Designing a minibinder against a Lentinula ABM domain

The target was an ABM domain-containing protein from Lentinula.

Target sequence: MRIGNIRFISDDTKESAHITRPQSQEMSLANPPQKTASGRFLIIATIRSKPGKEETLAELLKLIQKRANSDEEPGTFTYRVTRRIDAEGKHLSDFVIIEEYDGAAGLKAHMAAAPFQDVIKIAKEQDLMDGELSGDFLDEI

Starting binder: DFSKIFRWFFGSDEDILEFLREQLEEILEKNGLEEEAEEVFEEIKELIENGELDKAFDLYFDVRDILNQ

Modelled complex:
Amino acid sequence: MRIGNIRFISDDTKESAHITRPQSQEMSLANPPQKTASGRFLIIATIRSKPGKEETLAELLKLIQKRANSDEEPGTFTYRVTRRIDAEGKHLSDFVIIEEYDGAAGLKAHMAAAPFQDVIKIAKEQDLMDGELSGDFLDEI
Amino acid sequence: DFSKIFRWFFGSDEDILEFLREQLEEILEKNGLEEEAEEVFEEIKELIENGELDKAFDLYFDVRDILNQ
């Protein structure tokens, strides 16, 4: 594929076109809620940094936090980047992000924002994360 | 595995595709490349359908960055 003079590497490994599969769905249990009683929801997300990458990941997450708390993201009500601490208050490698959105539309706008996308790209390129993101969708009672 | 971040948030390949379609249409229409947008999206869709979500995002970011998104 080409756009302008730029070539994209596409691995068009041969799909076995003669193989017909039933349309099976893999349902994810971690879907963002489409509707809640409040019309809002929270996320508690945990991201673990690889050893030695903590400060890099921290600075990147702060870029997302700055944008998320700005007037440019009116659908983001809360975005707080924190780190787990030990008994002496020393910061550990687990980052816990406390988020609240104006429904699925608020989250979608947050993920469309350039700082969010830039940080995800950089975290991928620099291999900053140890393991997978984990967390929960919550509704305040 | 960074592709899992988007799957965690969206929950399905179909929702990821719809999100990426919207992003690509905005980027490429803004630059007058509407026909190219369809071609890029079809390649991203094929990559995702083949289980290559990470490569699909590589392609998306390459397009975005070249066009200064």

Every structure here is a prediction, and every effect on binding comes from a computed interface score rather than a measurement.

The first design carried p.Tyr60Val/p.Ile66Val, both in the binder's fourth helix. Tyr60 had hydrogen-bonded to target Gln117, while Ile66 lay against target Ile6 and Phe8. The pair was predicted to be very harmful, and the starting binder remained the parent. No reliable binding arrangement emerged. Valine cannot make tyrosine's hydrogen bond, though either mutation could have been responsible.

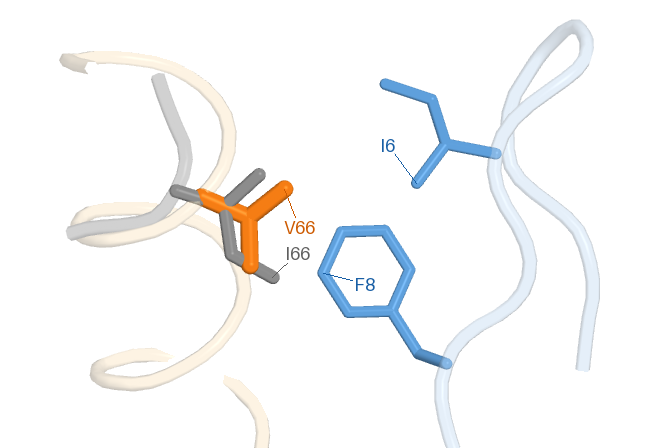
Binder p.Ile66Val beside target Ile6 and Phe8, with the old side chain gray, the new one orange and target residues blue. These views use one predicted model apiece and draw its polar contacts as dashes; only those that persist from model to model count as bonds in the text.

On the same helix, p.Phe61Gln replaced a ring resting on target Gln117 and Lys121. This design was far inferior by the score. Glutamine still touched Lys121 and bonded to the backbone of Gln117, but binder Gln23 lost its own bond to Gln117. A broad ring probably covers these long side chains better than a flexible amide does.

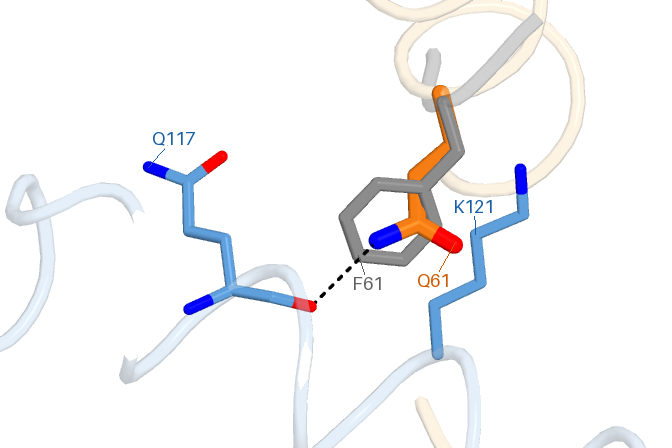
Binder p.Phe61Gln with target Gln117 and Lys121.

In p.Phe2Asp/p.Arg64Ala, the binder gave up a ring touching target Ala123, Lys124 and Met129, and an arginine that bonded to target Gln117 and paired with Asp118. Predicted binding was much weaker. The binder docked differently, with Ala64 making no lasting contact and Asp2 near the target's negative Asp127. Charge repulsion and the missing salt bridge may both have mattered.

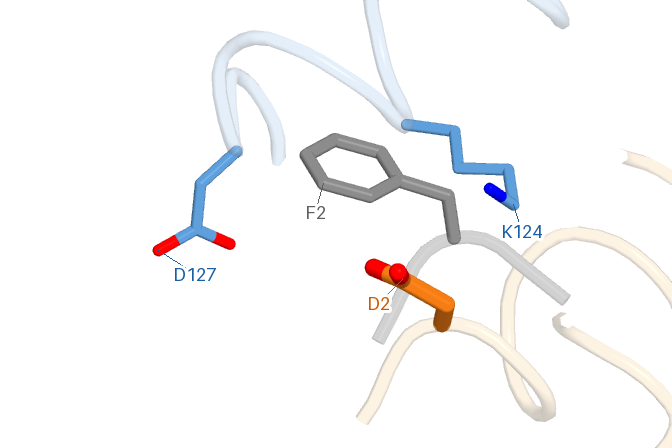
Binder p.Phe2Asp with target Lys124 and Asp127, the old binder superimposed on the new pose.

Next came p.Phe10Leu/p.Gln23Phe. Binder Phe10, in a loop, had touched target Met111, while Gln23, in the second helix, met target Ala112 and bonded to Gln117. The score fell steeply. Both replacements kept the nonpolar contacts, but phenylalanine could not supply the hydrogen bond, a plausible cost alongside the smaller side chain at position 10.

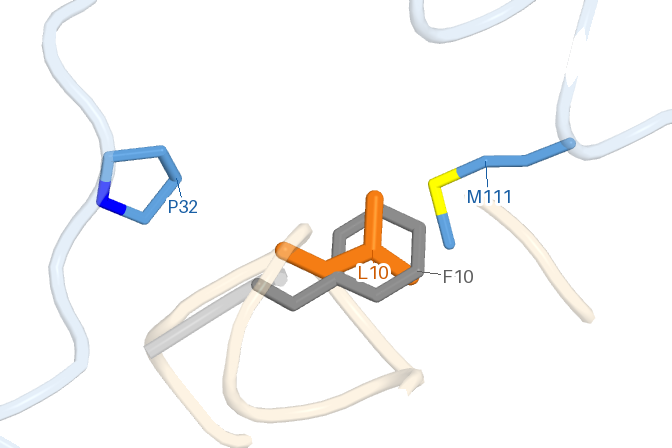
Binder p.Phe10Leu with target Pro32 and Met111.

The mutation p.Glu39Gln removed a charge from the binder's third helix, where it grazed target Met1. It was predicted to be harmless but no help, and was not kept. Glutamine made no lasting contact, suggesting that this position contributed little.

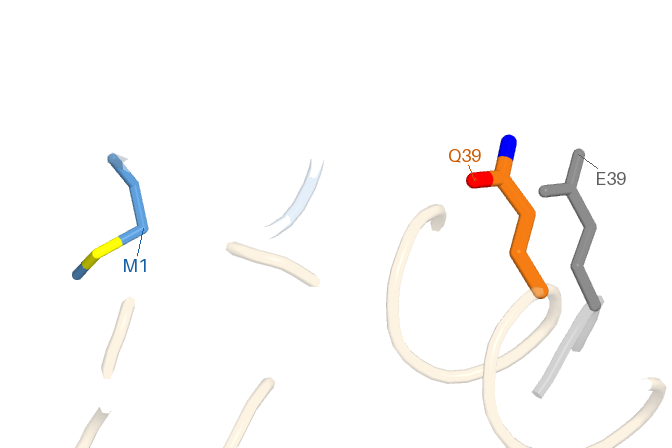
Binder p.Glu39Gln near target Met1.

With p.Phe9Leu/p.Asp54Glu/p.Ile66Glu, three contacts were altered: binder Phe9 on target Ile43, Leu107 and Met111, Asp54 on target Lys124, and Ile66 on target Ile6 and Phe8. The design scored about level with the parent, which stayed. As the binder shifted, Leu9 found target Leu29, Ile120 and Leu133 and made backbone bonds to Leu29 and Ala30. Glu54 kept its contact and Glu66 had none, so gains may have offset losses.

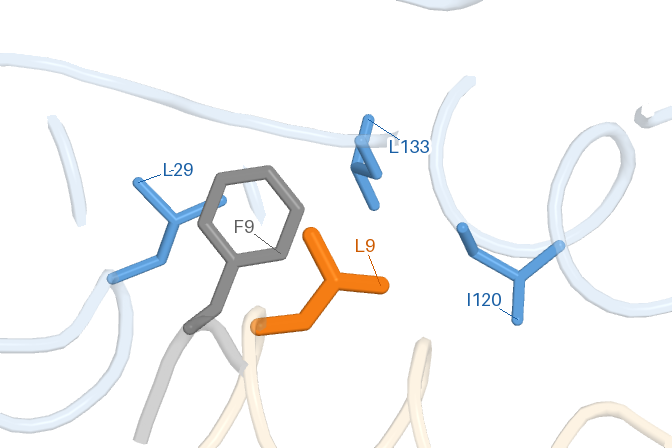
Binder p.Phe9Leu with target Leu29, Ile120 and Leu133, the old binder overlaid on the new pose.

The design p.Trp8Leu/p.Glu43Val/p.Arg64Tyr changed Arg64 again, along with binder Glu43, which met target Met1 and Ser10, and Trp8, which spread over target Ile43, Leu133, Ser134, Gly135 and Phe137. It was predicted to bind more weakly. In a shifted pose, Leu8 only brushed target Gly131, Val43 lost contact, and Tyr64 leaned on target Gln117 with no salt bridge. Leucine may have been too small for that strand surface, though the other losses could also count.

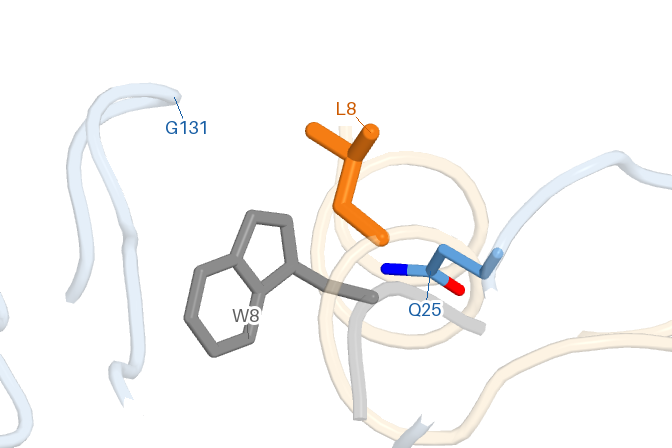
Binder p.Trp8Leu with target Gln25 and Gly131, the old binder overlaid on the new pose.

In p.Phe2Leu/p.Glu46Asp/p.Arg64Met, binder Glu46, which had no stable target partner, changed together with the ring near target Met129 and the arginine paired with Asp118. The result was far inferior by the score. Leu2 kept the ring's neighbors and added target Ile120, and Asp46 grazed target Thr13. However, Met64 lost contact, the binder moved, and its Gln23 let go of target Gln117. Those lost polar links offer a likely explanation.

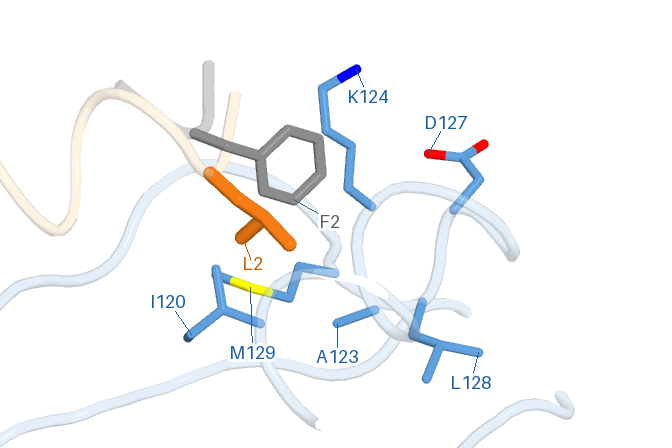
Binder p.Phe2Leu with target Ile120, Ala123, Lys124, Asp127 and Met129.

The pair p.Phe10Arg/p.Phe19Leu replaced binder rings that both touched target Met111, with Phe19 also reaching Lys108 and Ala112. It was predicted to be severely harmful. The model found no convincing complex, perhaps because a charge and a smaller side chain covered the nonpolar methionine poorly.

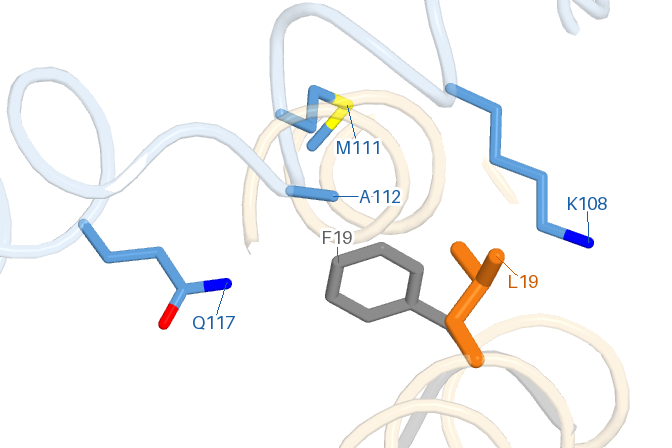
Binder p.Phe19Leu with target Lys108, Met111, Ala112 and Gln117, the variant placed on the earlier pose.

On its own, p.Trp8Phe put a smaller ring where the binder's first helix met target Ile43 and the stretch from Leu133 to Phe137. This design was predicted to bind more tightly and became the parent. Phenylalanine held the same neighbors, so the contacts alone did not explain the gain. It may simply fit that surface more comfortably.

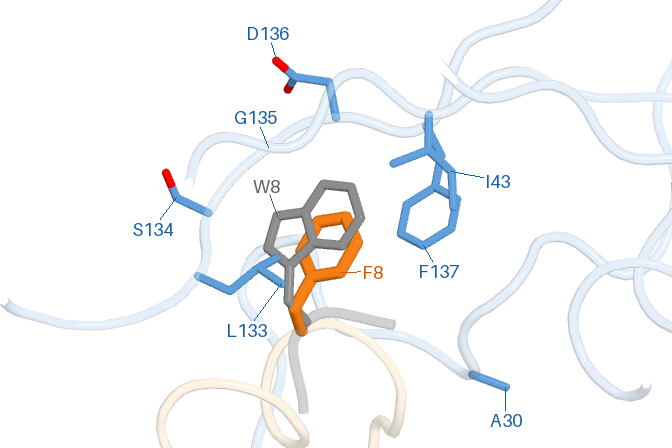
Binder p.Trp8Phe with target Ile43 and Leu133 through Phe137.

Then came p.Phe2Tyr/p.Ala37Val. In the new parent, Phe2 rested on target Ile120 and Lys124, while Ala37, in the third helix, had no regular target contact. The pair was superior by the score, and both mutations were carried forward. Tyr2 kept the same partners and Val37 gained none, leaving the cause unclear.

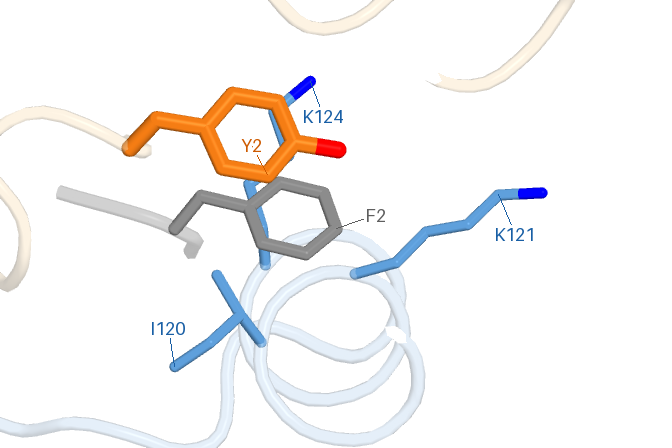
Binder p.Phe2Tyr with target Ile120, Lys121 and Lys124.

The design p.Phe8Leu/p.Leu33Ile altered the binder ring on the target's Leu133 to Phe137 stretch and a leucine that skimmed target Ile3. It was predicted to be harmful. The binder shifted, Ile33 lost contact, and Leu8 retained only target Leu133. As with the earlier leucine here, the shrunken footprint suggested that position 8 needs a ring.

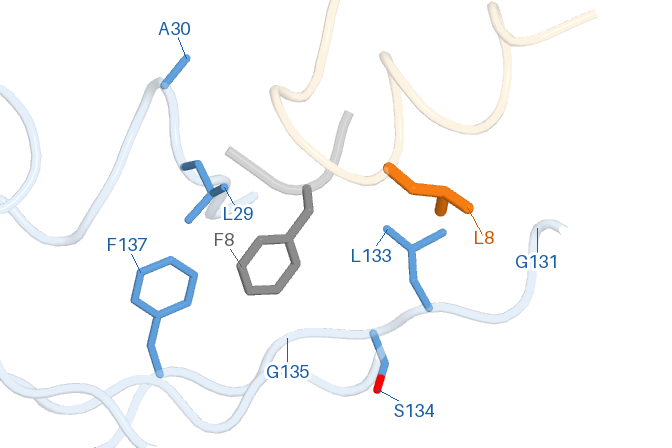
Binder p.Phe8Leu with target Leu29, Leu133, Ser134, Gly135 and Phe137.

Tested alone, p.Phe9Leu replaced a binder ring then touching target Leu107, Met111 and Phe116. The score was essentially unchanged, and Phe9 stayed. Leucine traded target Leu107 for Ile120, so this nonpolar patch apparently accepted either shape.

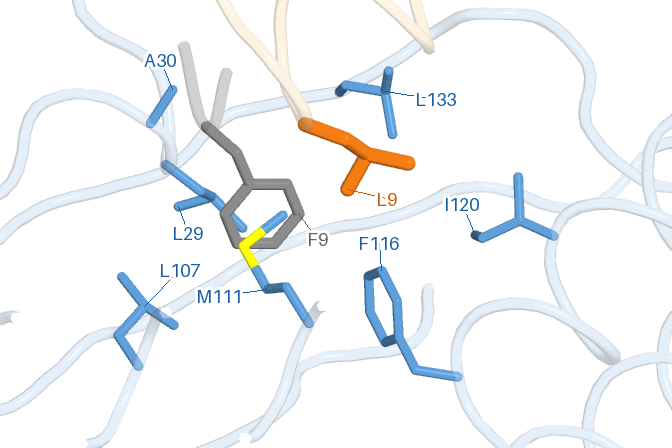
Binder p.Phe9Leu with target Leu107, Met111, Phe116 and Ile120.

In p.Asp1Ser/p.Phe19Trp/p.Gln23Asn, the outgoing binder residues were Asp1, barely reaching target Lys124, Phe19, on target Lys108 and Met111, and Gln23, touching target Ala112 and bonded to Gln117. The combination was predicted to be helpful and became the parent. Ser1 remained marginal, Trp19 spanned Met111 and Gln117, and Asn23 preserved the hydrogen bond, although binder Arg64 lost its own to Gln117. The larger ring may have helped, but it was not tested separately.

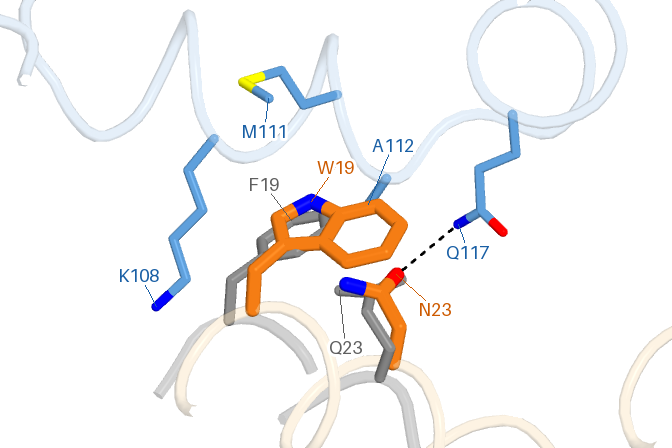
Binder p.Phe19Trp/p.Gln23Asn with target Lys108, Met111, Ala112 and Gln117.

The design p.Phe10Tyr/p.Asp54Tyr/p.Arg64Asp changed the binder's contacts with target Met111, Lys124 and Asp118, respectively. It proved far inferior by the score. No dependable pose was found. Aspartate at 64 would face a like charge where arginine had a salt bridge, though either tyrosine could also have interfered.

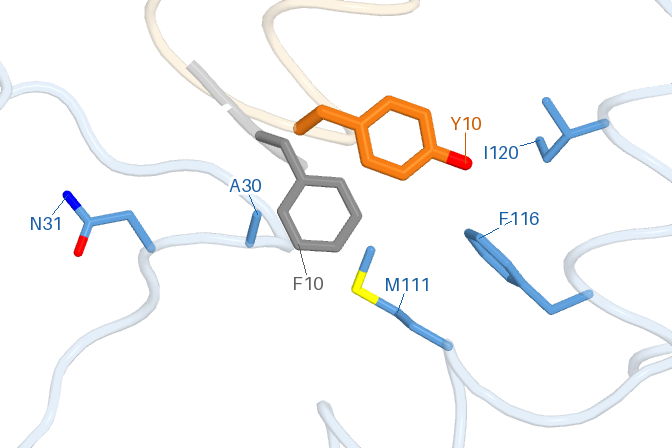
Binder p.Phe10Tyr with target Ala30, Asn31, Met111, Phe116 and Ile120.

Within the second helix, p.Asp15Glu/p.Glu29Ala lengthened a binder side chain bonded to target Asn31 and trimmed one with no stable partner. Predicted binding hardly changed, and neither was kept. Both new residues lacked lasting target contacts, suggesting that the Asn31 bond was dispensable here.

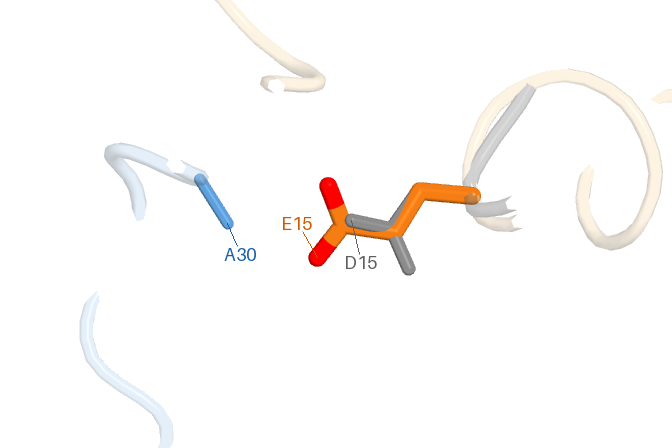
Binder p.Asp15Glu near target Ala30, the old binder superimposed on the new pose.

With p.Ile5Leu/p.Phe9Leu, the first helix changed where Ile5 met target Ile120 and Met129 and Phe9 met target Leu107, Met111 and Leu133. The pair was predicted to be neutral, leaving the parent in place. After a shift, Leu5 touched Met129 and Leu133, and Leu9 touched Met111, Phe116 and Ile120. Binder Tyr2 gained a bond to target Asp127 as binder Lys4 lost its salt bridge there, probably an even trade.

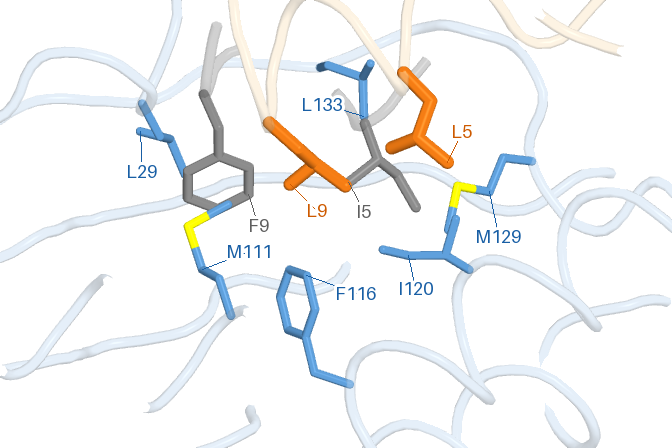
Binder p.Ile5Leu/p.Phe9Leu with target Met111, Phe116, Ile120, Met129 and Leu133, the old binder overlaid on the new pose.

The combination p.Phe9Leu/p.Asp15Glu again replaced the binder's ring near target Met111 and its hydrogen bond partner for target Asn31. It was predicted to bind more weakly and was dropped. The binder shifted, with Leu9 making backbone bonds to target Leu29 and Ala30 and Glu15 resting on Ala30 and Asn31, while binder Phe6 left target Met111. Each mutation had been tolerated before, so the rearrangement they produced together may have been the problem.

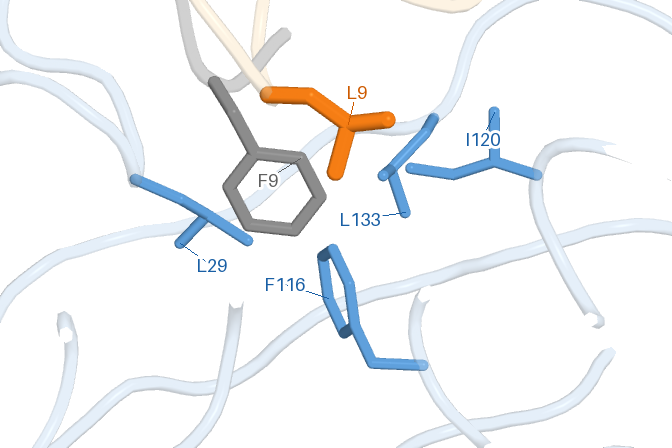
Binder p.Phe9Leu with target Leu29, Phe116, Ile120 and Leu133, the old binder overlaid on the new pose.

The best design overall carried p.Asp1Ser/p.Phe2Tyr/p.Trp8Phe/p.Phe19Trp/p.Gln23Asn/p.Ala37Val. It was far superior to the starting binder by the score, with a confidently modelled interface.

Final binder: SYSKIFRFFFGSDEDILEWLRENLEEILEKNGLEEEVEEVFEEIKELIENGELDKAFDLYFDVRDILNQ

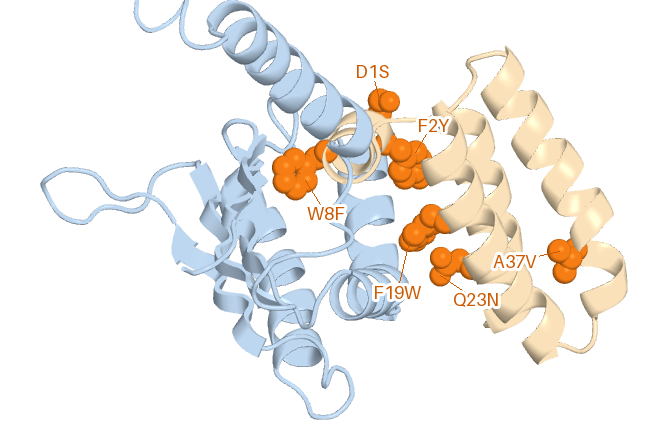
The final complex, with the target pale blue, the binder pale orange and side chains differing from the start as orange spheres.

For this target, the predictions favor a nonpolar first helix, with binder Tyr2, Ile5, Phe6 and Phe9 covering the surface around target Met111, Ile120, Met129 and Leu133. Leucine was usually tolerated at position 9 but brought no gain. Position 8 favors phenylalanine against target Ile43 and Leu133 through Phe137, and position 61 a ring across target Gln117 and Lys121. The best design also had Phe10 and Trp19 on target Met111.

Around that core, the predictions favor hydrogen bond partners for target Gln117 at binder positions 23 and 60, and complementary charges: binder Arg64 for target Asp118, Lys4 for Asp127, and Glu22, Asp58 and Asp65 for Lys108, Lys124 and Lys121. They argue against glutamine at 61 and, on evidence from combined mutations only, against leucine at 8, aspartate at 2, or replacing Phe10 or Arg64.